# Single-residue changes in a minibinder against a bacterial DUF2790 domain-containing protein

Target sequence: MNVSKYLVAFVLLGGASFAQAKVSVEKLNEKYQNESTVTMREYAASTGKPAPLIRDYAYGMKIDVAKLVHTTKDISTCGNFKKIMSYEDSQGTLHSVRYTMQGQCVNQR

Starting binder, 67 residues: SDRFAELFKGFDPEEVRSLLRTIARLGKSPNERRRRLGEAFKKFEKKTKQPKEKTDMVKFYLLEKLQ

The two are predicted to dock like this:
């Protein structure tokens, strides 16, 4: 199975609608968040630590990254997408922080 | 022009150059790289006049690229 291959073919044919692309971003956000959750539960279990809850980045939040454990993949889009960075802080505590990234928009150049 | 240039827009070029120079010279030991990177970020945060949110986005970007 290679569903991503079929999605690329649709884009190359110019058949991908903007509505379909937006739905794909939301689906990928959810998929990658689920993958992050599973990965961090496994990592937490292997290290004897509580699995982290995903927190949305907020202004003023302390970001102390001593060891990067996992990050979600970038999504190819013009608009915004979510990233989750999961890490150990200086005290060894696991964190997962979700933040918004802006994709590259050709027309913004 | 690209995400890198936009991310560093508004920062003092000397502060950016200093940060990137330190990153380019990180050692091979994972623990030492982590320690030096943390120290470099703290120094960068203390010197910059940019908002913490913008500085945190730089940290996220560089941490991902350096893994």
């Amino acid at each position: 199975m290679n569903v991503s291959k079929y999605l690329v073919a649709f884009v190359l044919l110019g058949g991908a609608s903007f509505a379909q692309a937006k739905v794909s971003v939301e689906k990928l956000n959810e998929k990658y968040q689920n993958e992050s959750t599973v990965t961090m539960r496994e990592y937490a279990a292997s290290t004897g630590k509580p699995a982290p809850l995903i927190r949305d980045y907020a202004y003023g939040m302390k970001i102390d990254v001593a060891k990067l454990v996992h990050t979600t993949k970038d999504i190819s889009t013009c608009g915004n997408f979510k990233k989750i960075m999961s890490y150990e802080d200086s005290q060894g505590t696991l964190h997962s922080v979700r933040y918004t990234m802006q994709g590259q928009c050709v027309n913004q150049r | 022009s690209d995400r890198f240039a936009e991310l560093f827009k508004g920062f003092d070029p000397e502060e950016v150059r200093s940060l990137l120079r330190t990153i380019a010279r990180l050692g091979k030991s994972p623990n030492e790289r982590r320690r030096r990177l943390g120290e470099a970020f703290k120094k960068f945060e203390k010197k910059t006049k940019q908002p913490k949110e913008k500085t945190d986005m730089v940290k996220f970007y560089l941490l991902e690229k350096l893994q």

The site on the target combines strand residues, including L68, T71, K83, M85, Y99 and M101, with loop residues, including Y57, I63, V65 and D74. The starting binder covers it mainly with helix 4. There, binder M57, F60 and L63 lie against aromatic and aliphatic side chains, binder D56 and K59 form hydrogen bonds, and binder E64 forms a salt bridge with target K83. From helix 1, binder R3 pairs with target D74, and from helix 3, binder R34 reaches target A66 and K67.

All structures and binding outcomes described here are computational predictions, not measurements. Each candidate makes one change to the parent sequence, meaning the best binder up to that point.

Candidate 1. L26F, in a binder loop, increases predicted affinity. Neither leucine nor phenylalanine keeps a steady contact with the target, and the differences appear elsewhere. Binder N31 now rests against target K67 and hydrogen-bonds to the backbone of L68, binder R34 moves its packing from target A66 and K67 to L68, and binder K52 leaves target G60. The larger ring may act indirectly, by adjusting how the nearby helix 3 sits. L26F is carried forward.

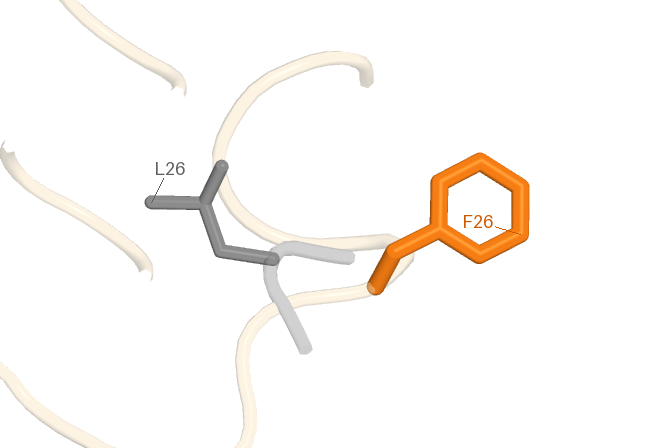
L26F, with the old binder laid onto the new pose and the old side chain in gray, the new in orange; target residues are blue in close-ups, but none is near enough to draw here. The close-ups each come from a single predicted structure, whose polar contacts are dashed; the description keeps to bonds found in a majority of the models.

Candidate 2. With E64Q, in helix 4, predicted affinity is far lower. In the parent sequence, the glutamate touches and hydrogen-bonds to target T71 and forms a salt bridge with K83, although it also lies near the like-charged D74. The variant cannot be placed reliably on the target. Glutamine keeps the size but removes the charge, which suggests that attraction to K83 outweighs any repulsion from D74.

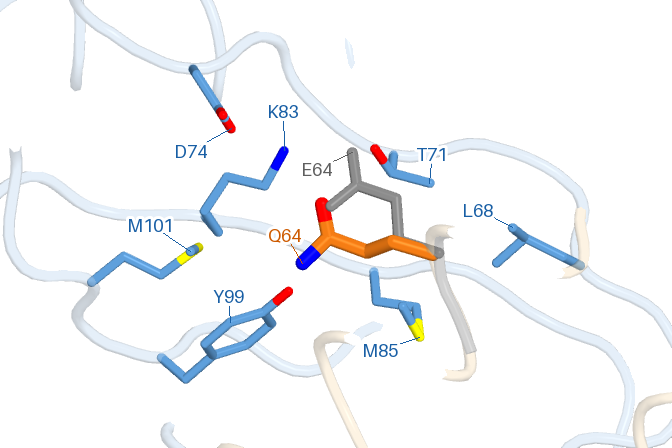
E64Q laid onto the parent's pose, with target residues including T71, D74 and K83.

Candidate 3. The helix 1 variant R3E is predicted to bind much more weakly. Arginine pairs with target D74 and lies against M101, whereas glutamate only grazes Q104. The hydrogen bonds from binder N31 and E64 also disappear, although binder E53 gains contact with target Y57. Reversing the charge near an aspartate probably turns an attraction into a repulsion.

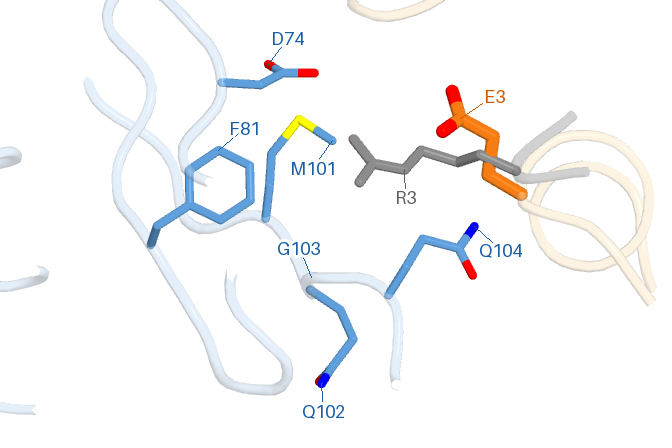
R3E, with target residues including D74, M101 and Q104.

Candidate 4. E53I, in helix 4, decreases predicted affinity. The glutamate only brushes target Y57 and Y59, and isoleucine finds no lasting contact. Nearby, binder M57 slips from target Y57 and Y99 to T100, and binder K59 loses its hydrogen bond to the target backbone. The cost may be indirect, since a β-branched residue is less suited to a helix and could disturb these neighbors.

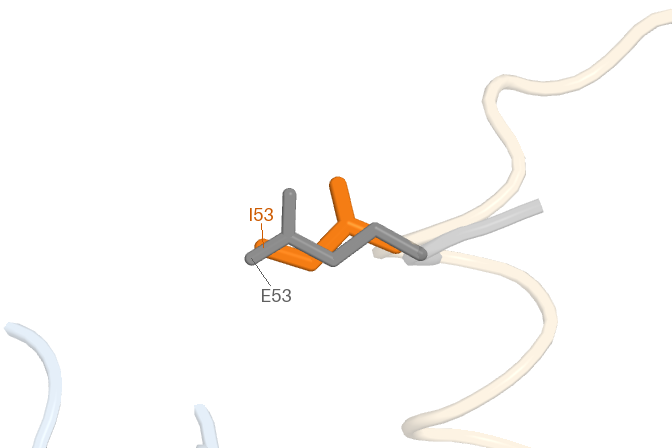
E53I, with the old binder laid onto the new pose and no target residue near enough to draw.

Candidate 5. E64Y is predicted to be very harmful. No dependable binding arrangement emerges, so the tyrosine's contacts are unknown. A bulky, neutral ring cannot reproduce the glutamate's salt bridge to target K83, and it may also fit poorly beside target T71.

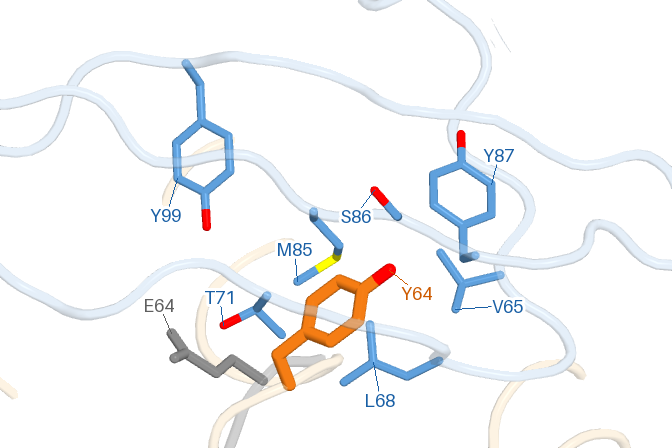
E64Y laid onto the parent's pose, with target residues including L68, T71 and M85.

Candidate 6. For R3L, predicted affinity decreases sharply, and the binder's position on the target becomes uncertain. Leucine could in principle offer a nonpolar surface to target M101, but it cannot pair with D74. Taken with R3E, this suggests that the position needs arginine's positive charge, its reach, or both.

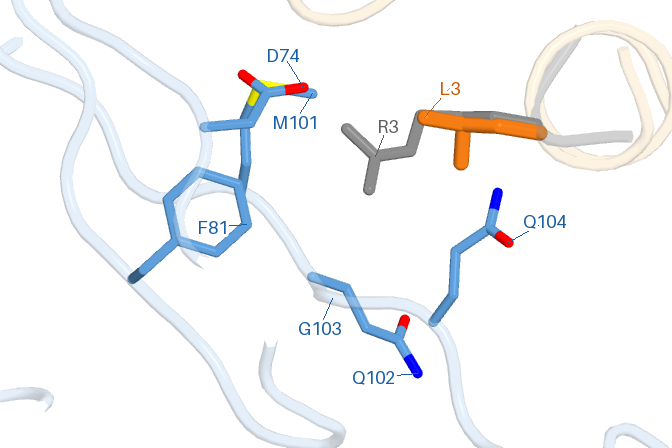
R3L laid onto the parent's pose, with target residues including D74, F81 and M101.

Candidate 7. With F60V, the binder is predicted to bind far more weakly. The phenylalanine projects from helix 4 into the middle of the site, touching target Y57, I63, M85, V97 and Y99. The valine variant yields no reliable complex. Its short side chain probably cannot span this hydrophobic patch, which extends across both loops and strands.

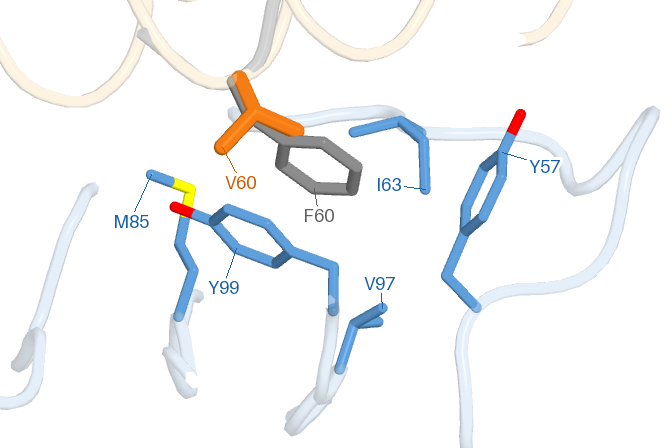
F60V laid onto the parent's pose, with target Y57, I63, M85, V97 and Y99.

Candidate 8. E64I lowers predicted affinity greatly and leaves the binding mode unresolved. Isoleucine's side chain can supply neither the hydrogen bond to target T71 nor the salt bridge to K83. Amide, aromatic and aliphatic replacements have now fared alike, pointing to the lost negative charge as the common cause.

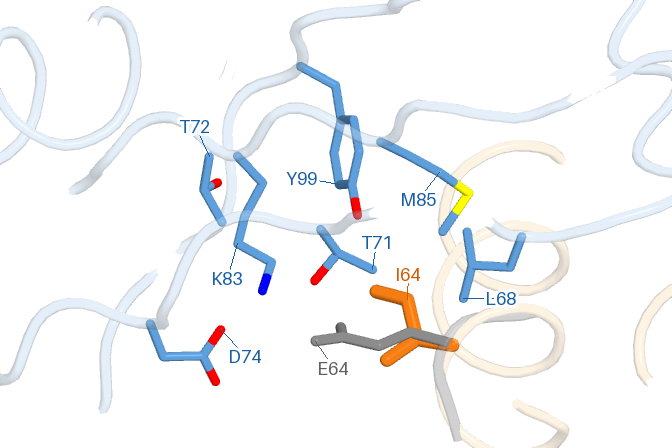
E64I laid onto the parent's pose, with target residues including T71, D74 and K83.

Candidate 9. Predicted affinity is lower with L63M, in helix 4. Methionine keeps leucine's contacts with target V65 and M85 and adds target I63, but the binder shifts on the site. Binder R3 leaves target M101, and binder M57 trades target Y57 and Y99 for T100. The longer side chain seems to gain its contact at the expense of packing elsewhere.

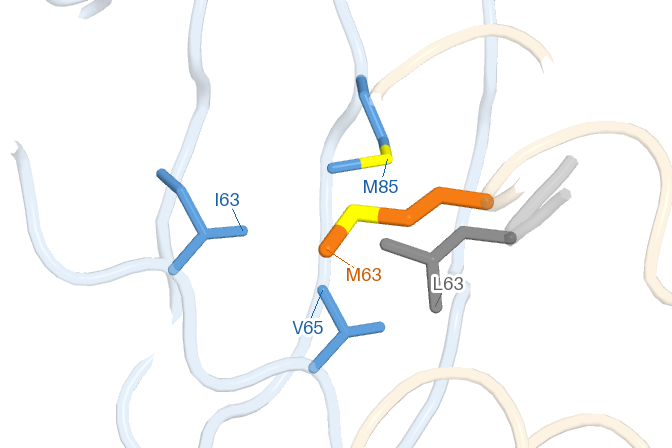
L63M, with target I63, V65 and M85.

Candidate 10. F60Y causes a large decrease in predicted affinity. Tyrosine adds only a hydroxyl to the ring, yet the variant has no trustworthy placement on the target. The patch that holds phenylalanine, including target I63, M85 and V97, may lack the room or the hydrogen-bond partner that a buried hydroxyl needs.

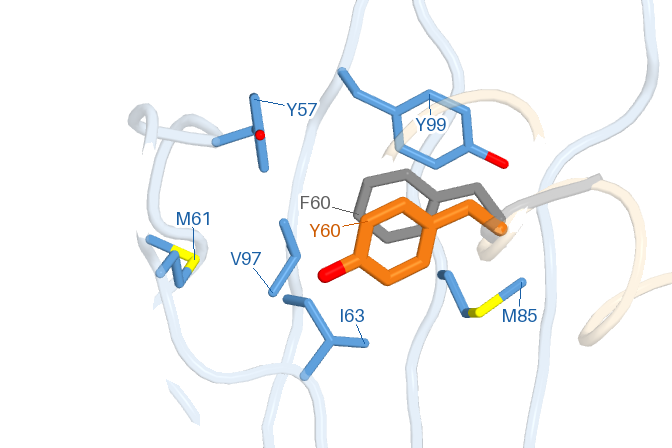
F60Y laid onto the parent's pose, with target Y57, M61, I63, M85, V97 and Y99.

Candidate 11. M57L, in helix 4, is predicted to be strongly harmful. Methionine lies against the rings of target Y57 and Y99, while the leucine complex is too uncertain for contacts to be assigned. Both residues are hydrophobic, so the difference may lie in methionine's flexible, unbranched chain and its sulfur, which suit aromatic neighbors.

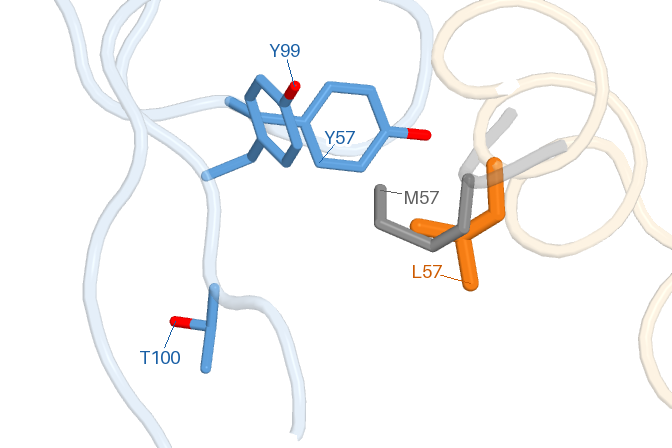
M57L, with target Y57, Y99 and T100.

Candidate 12. The helix 3 variant R34I is predicted to bind more tightly. Arginine rests on target L68, whereas isoleucine settles against V65 and A66. Binder N31 gives up its hold on target K67 and L68, binder K52 exchanges contact with target Y59 for a hydrogen bond to the M61 backbone, and binder E53 meets target Y57. A compact nonpolar residue plausibly suits V65 and A66, and it also removes a positive charge near target K67. R34I joins L26F in the parent sequence.

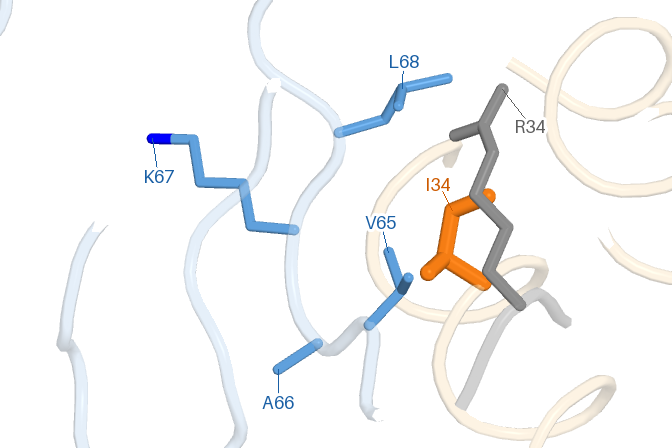
R34I, with target V65, A66, K67 and L68.

Candidate 13. With F60L, predicted affinity is much lower. Leucine still touches target M85 and Y99 but loses the loop residues Y57 and I63. Binder R3 and K52 also lose their hydrogen bonds to the target backbone at Q102 and M61. Together with the valine and tyrosine results, this suggests a need for a large ring without a polar tip.

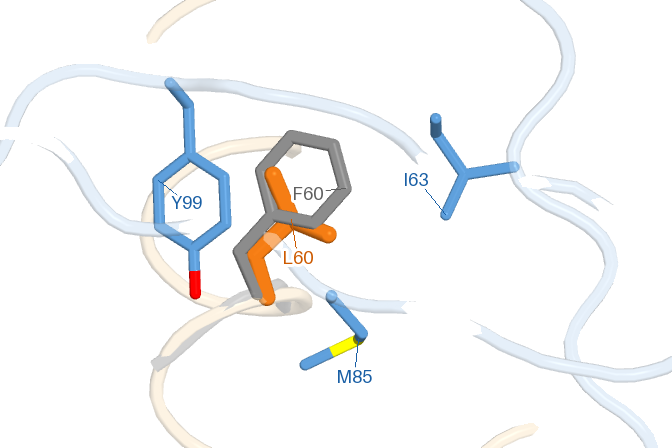
L60 and F60 in the F60L change, with the old binder laid onto the new pose beside target I63, M85 and Y99.

Candidate 14. K59L, in helix 4, decreases predicted affinity steeply. Lysine lies along target I63 and donates a hydrogen bond to its backbone. Leucine hardly reaches that residue, and the bond from binder K52 to target M61 is lost too. The position appears to need length and a terminal donor, and leucine lacks both.

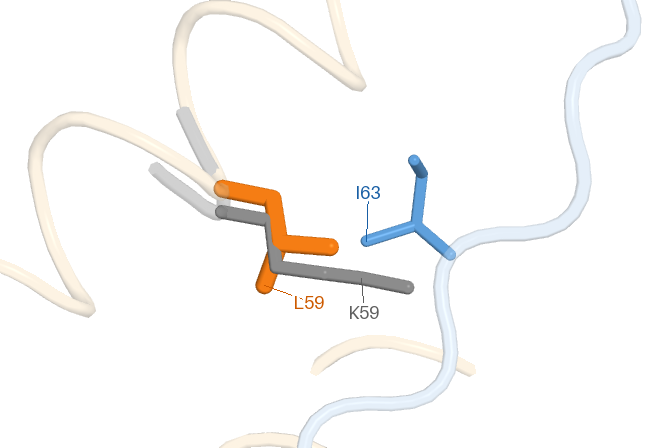
K59L, with target I63.

Candidate 15. E64Y, now made in the parent sequence carrying R34I, is again predicted to bind far more weakly. Here the glutamate pairs with target K83 and lies near D74, without a steady bond to T71. The tyrosine variant once more has no well-defined position, which supports the salt bridge as the important feature.

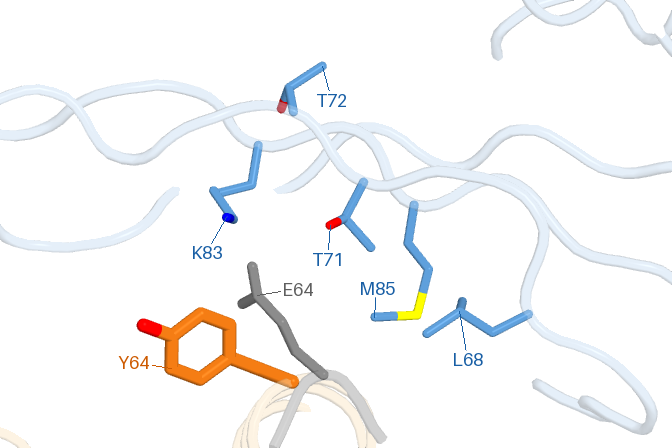
E64Y laid onto the parent's pose, with target L68, T71, T72, K83 and M85.

Candidate 16. N31E, in helix 3, leaves predicted affinity about the same. Asparagine only skims target K67, and glutamate makes similarly faint contact with A66 and K67. No salt bridge forms despite the neighboring lysine, perhaps because this position sits at the rim of the interface. The change is not kept.

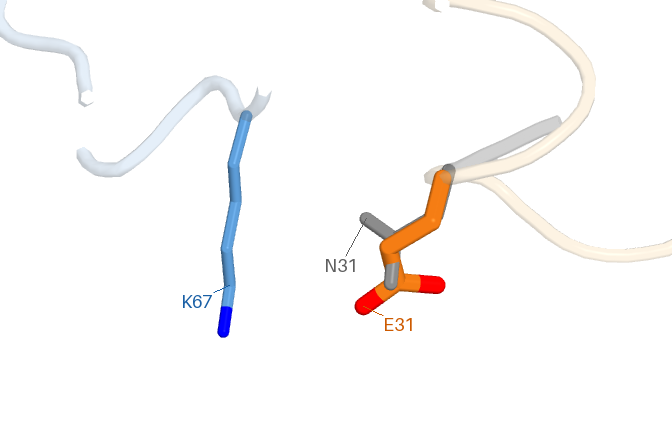
N31E, with target K67.

Candidate 17. M57V is predicted to bind more weakly. Valine retains contact with target Y99 but loses Y57. Binder R3 and K52 lose their hydrogen bonds to the target backbone, and binder K59 no longer lies against target I63. As with leucine, a shorter, branched side chain seems a poor substitute for methionine, though the contacts do not explain why valine costs less.

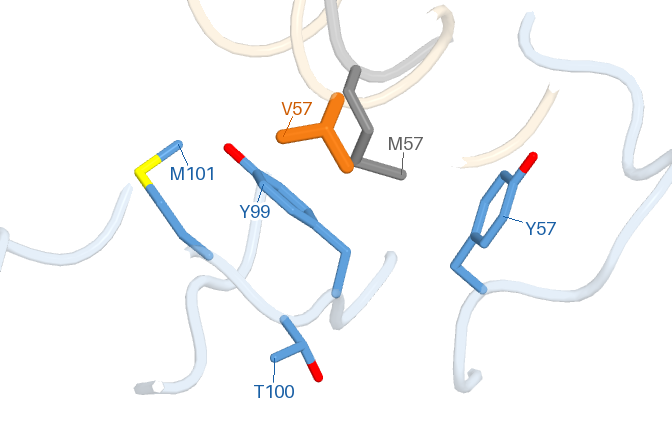
M57V, with target Y57, Y99, T100 and M101.

Candidate 18. L63I is predicted to be harmless, with no clear gain. Isoleucine keeps the contacts with target V65 and M85 and adds L68. Binder N31 gains contact with target K67, while binder R3 loses its bond to target Q102. These differences may offset one another, and leucine's isomer appears easier to accommodate than the longer methionine. The parent sequence stays as it is.

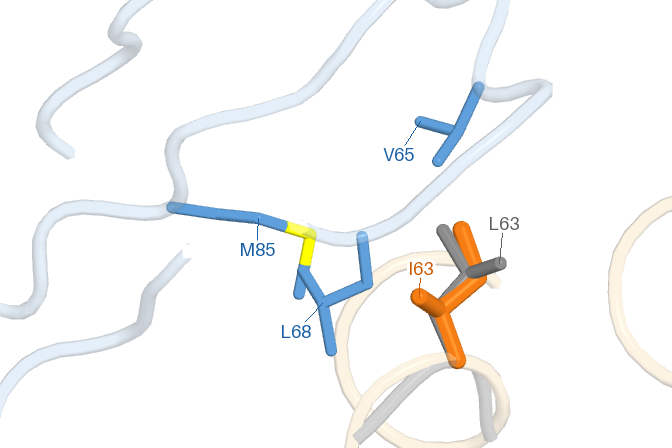
L63I, with target V65, L68 and M85.

The best design overall is candidate 12, which carries L26F and R34I. Its predicted affinity is far higher than that of the starting binder, and its interface is modelled with moderate confidence.

Final binder: SDRFAELFKGFDPEEVRSLLRTIARFGKSPNERIRRLGEAFKKFEKKTKQPKEKTDMVKFYLLEKLQ

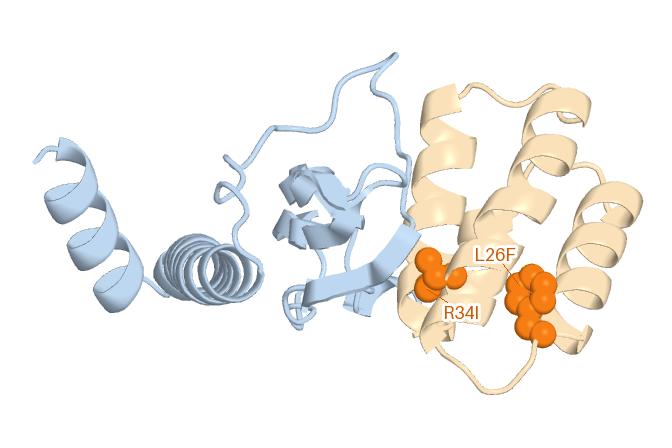
The whole final complex, with the target in pale blue, the binder in pale orange and the side chains changed by L26F and R34I as orange spheres.

The predictions favor a binder whose helix 4 fits closely onto the hydrophobic surface formed by target Y57, I63, V65, M85 and Y99. Binder position 60 calls for phenylalanine, with both smaller aliphatic residues and tyrosine strongly disfavored. Position 57 does best with methionine, which reaches both target tyrosines, and position 63 accepts leucine or isoleucine more readily than methionine. Outside this helix, the predictions favor isoleucine at position 34, against target V65 and A66, and phenylalanine at position 26, apparently for an indirect effect.

Around that core, they favor keeping particular charged residues on the binder: E64 for its salt bridge to target K83, K59 for its hydrogen bond to the backbone of target I63, and R3, which lies on target M101 and pairs with D74 in earlier designs or bonds to the Q102 backbone in the final one. The changes to avoid are neutralizing these residues, reversing the charge at position 3, placing leucine or valine at position 57, and placing isoleucine at position 53.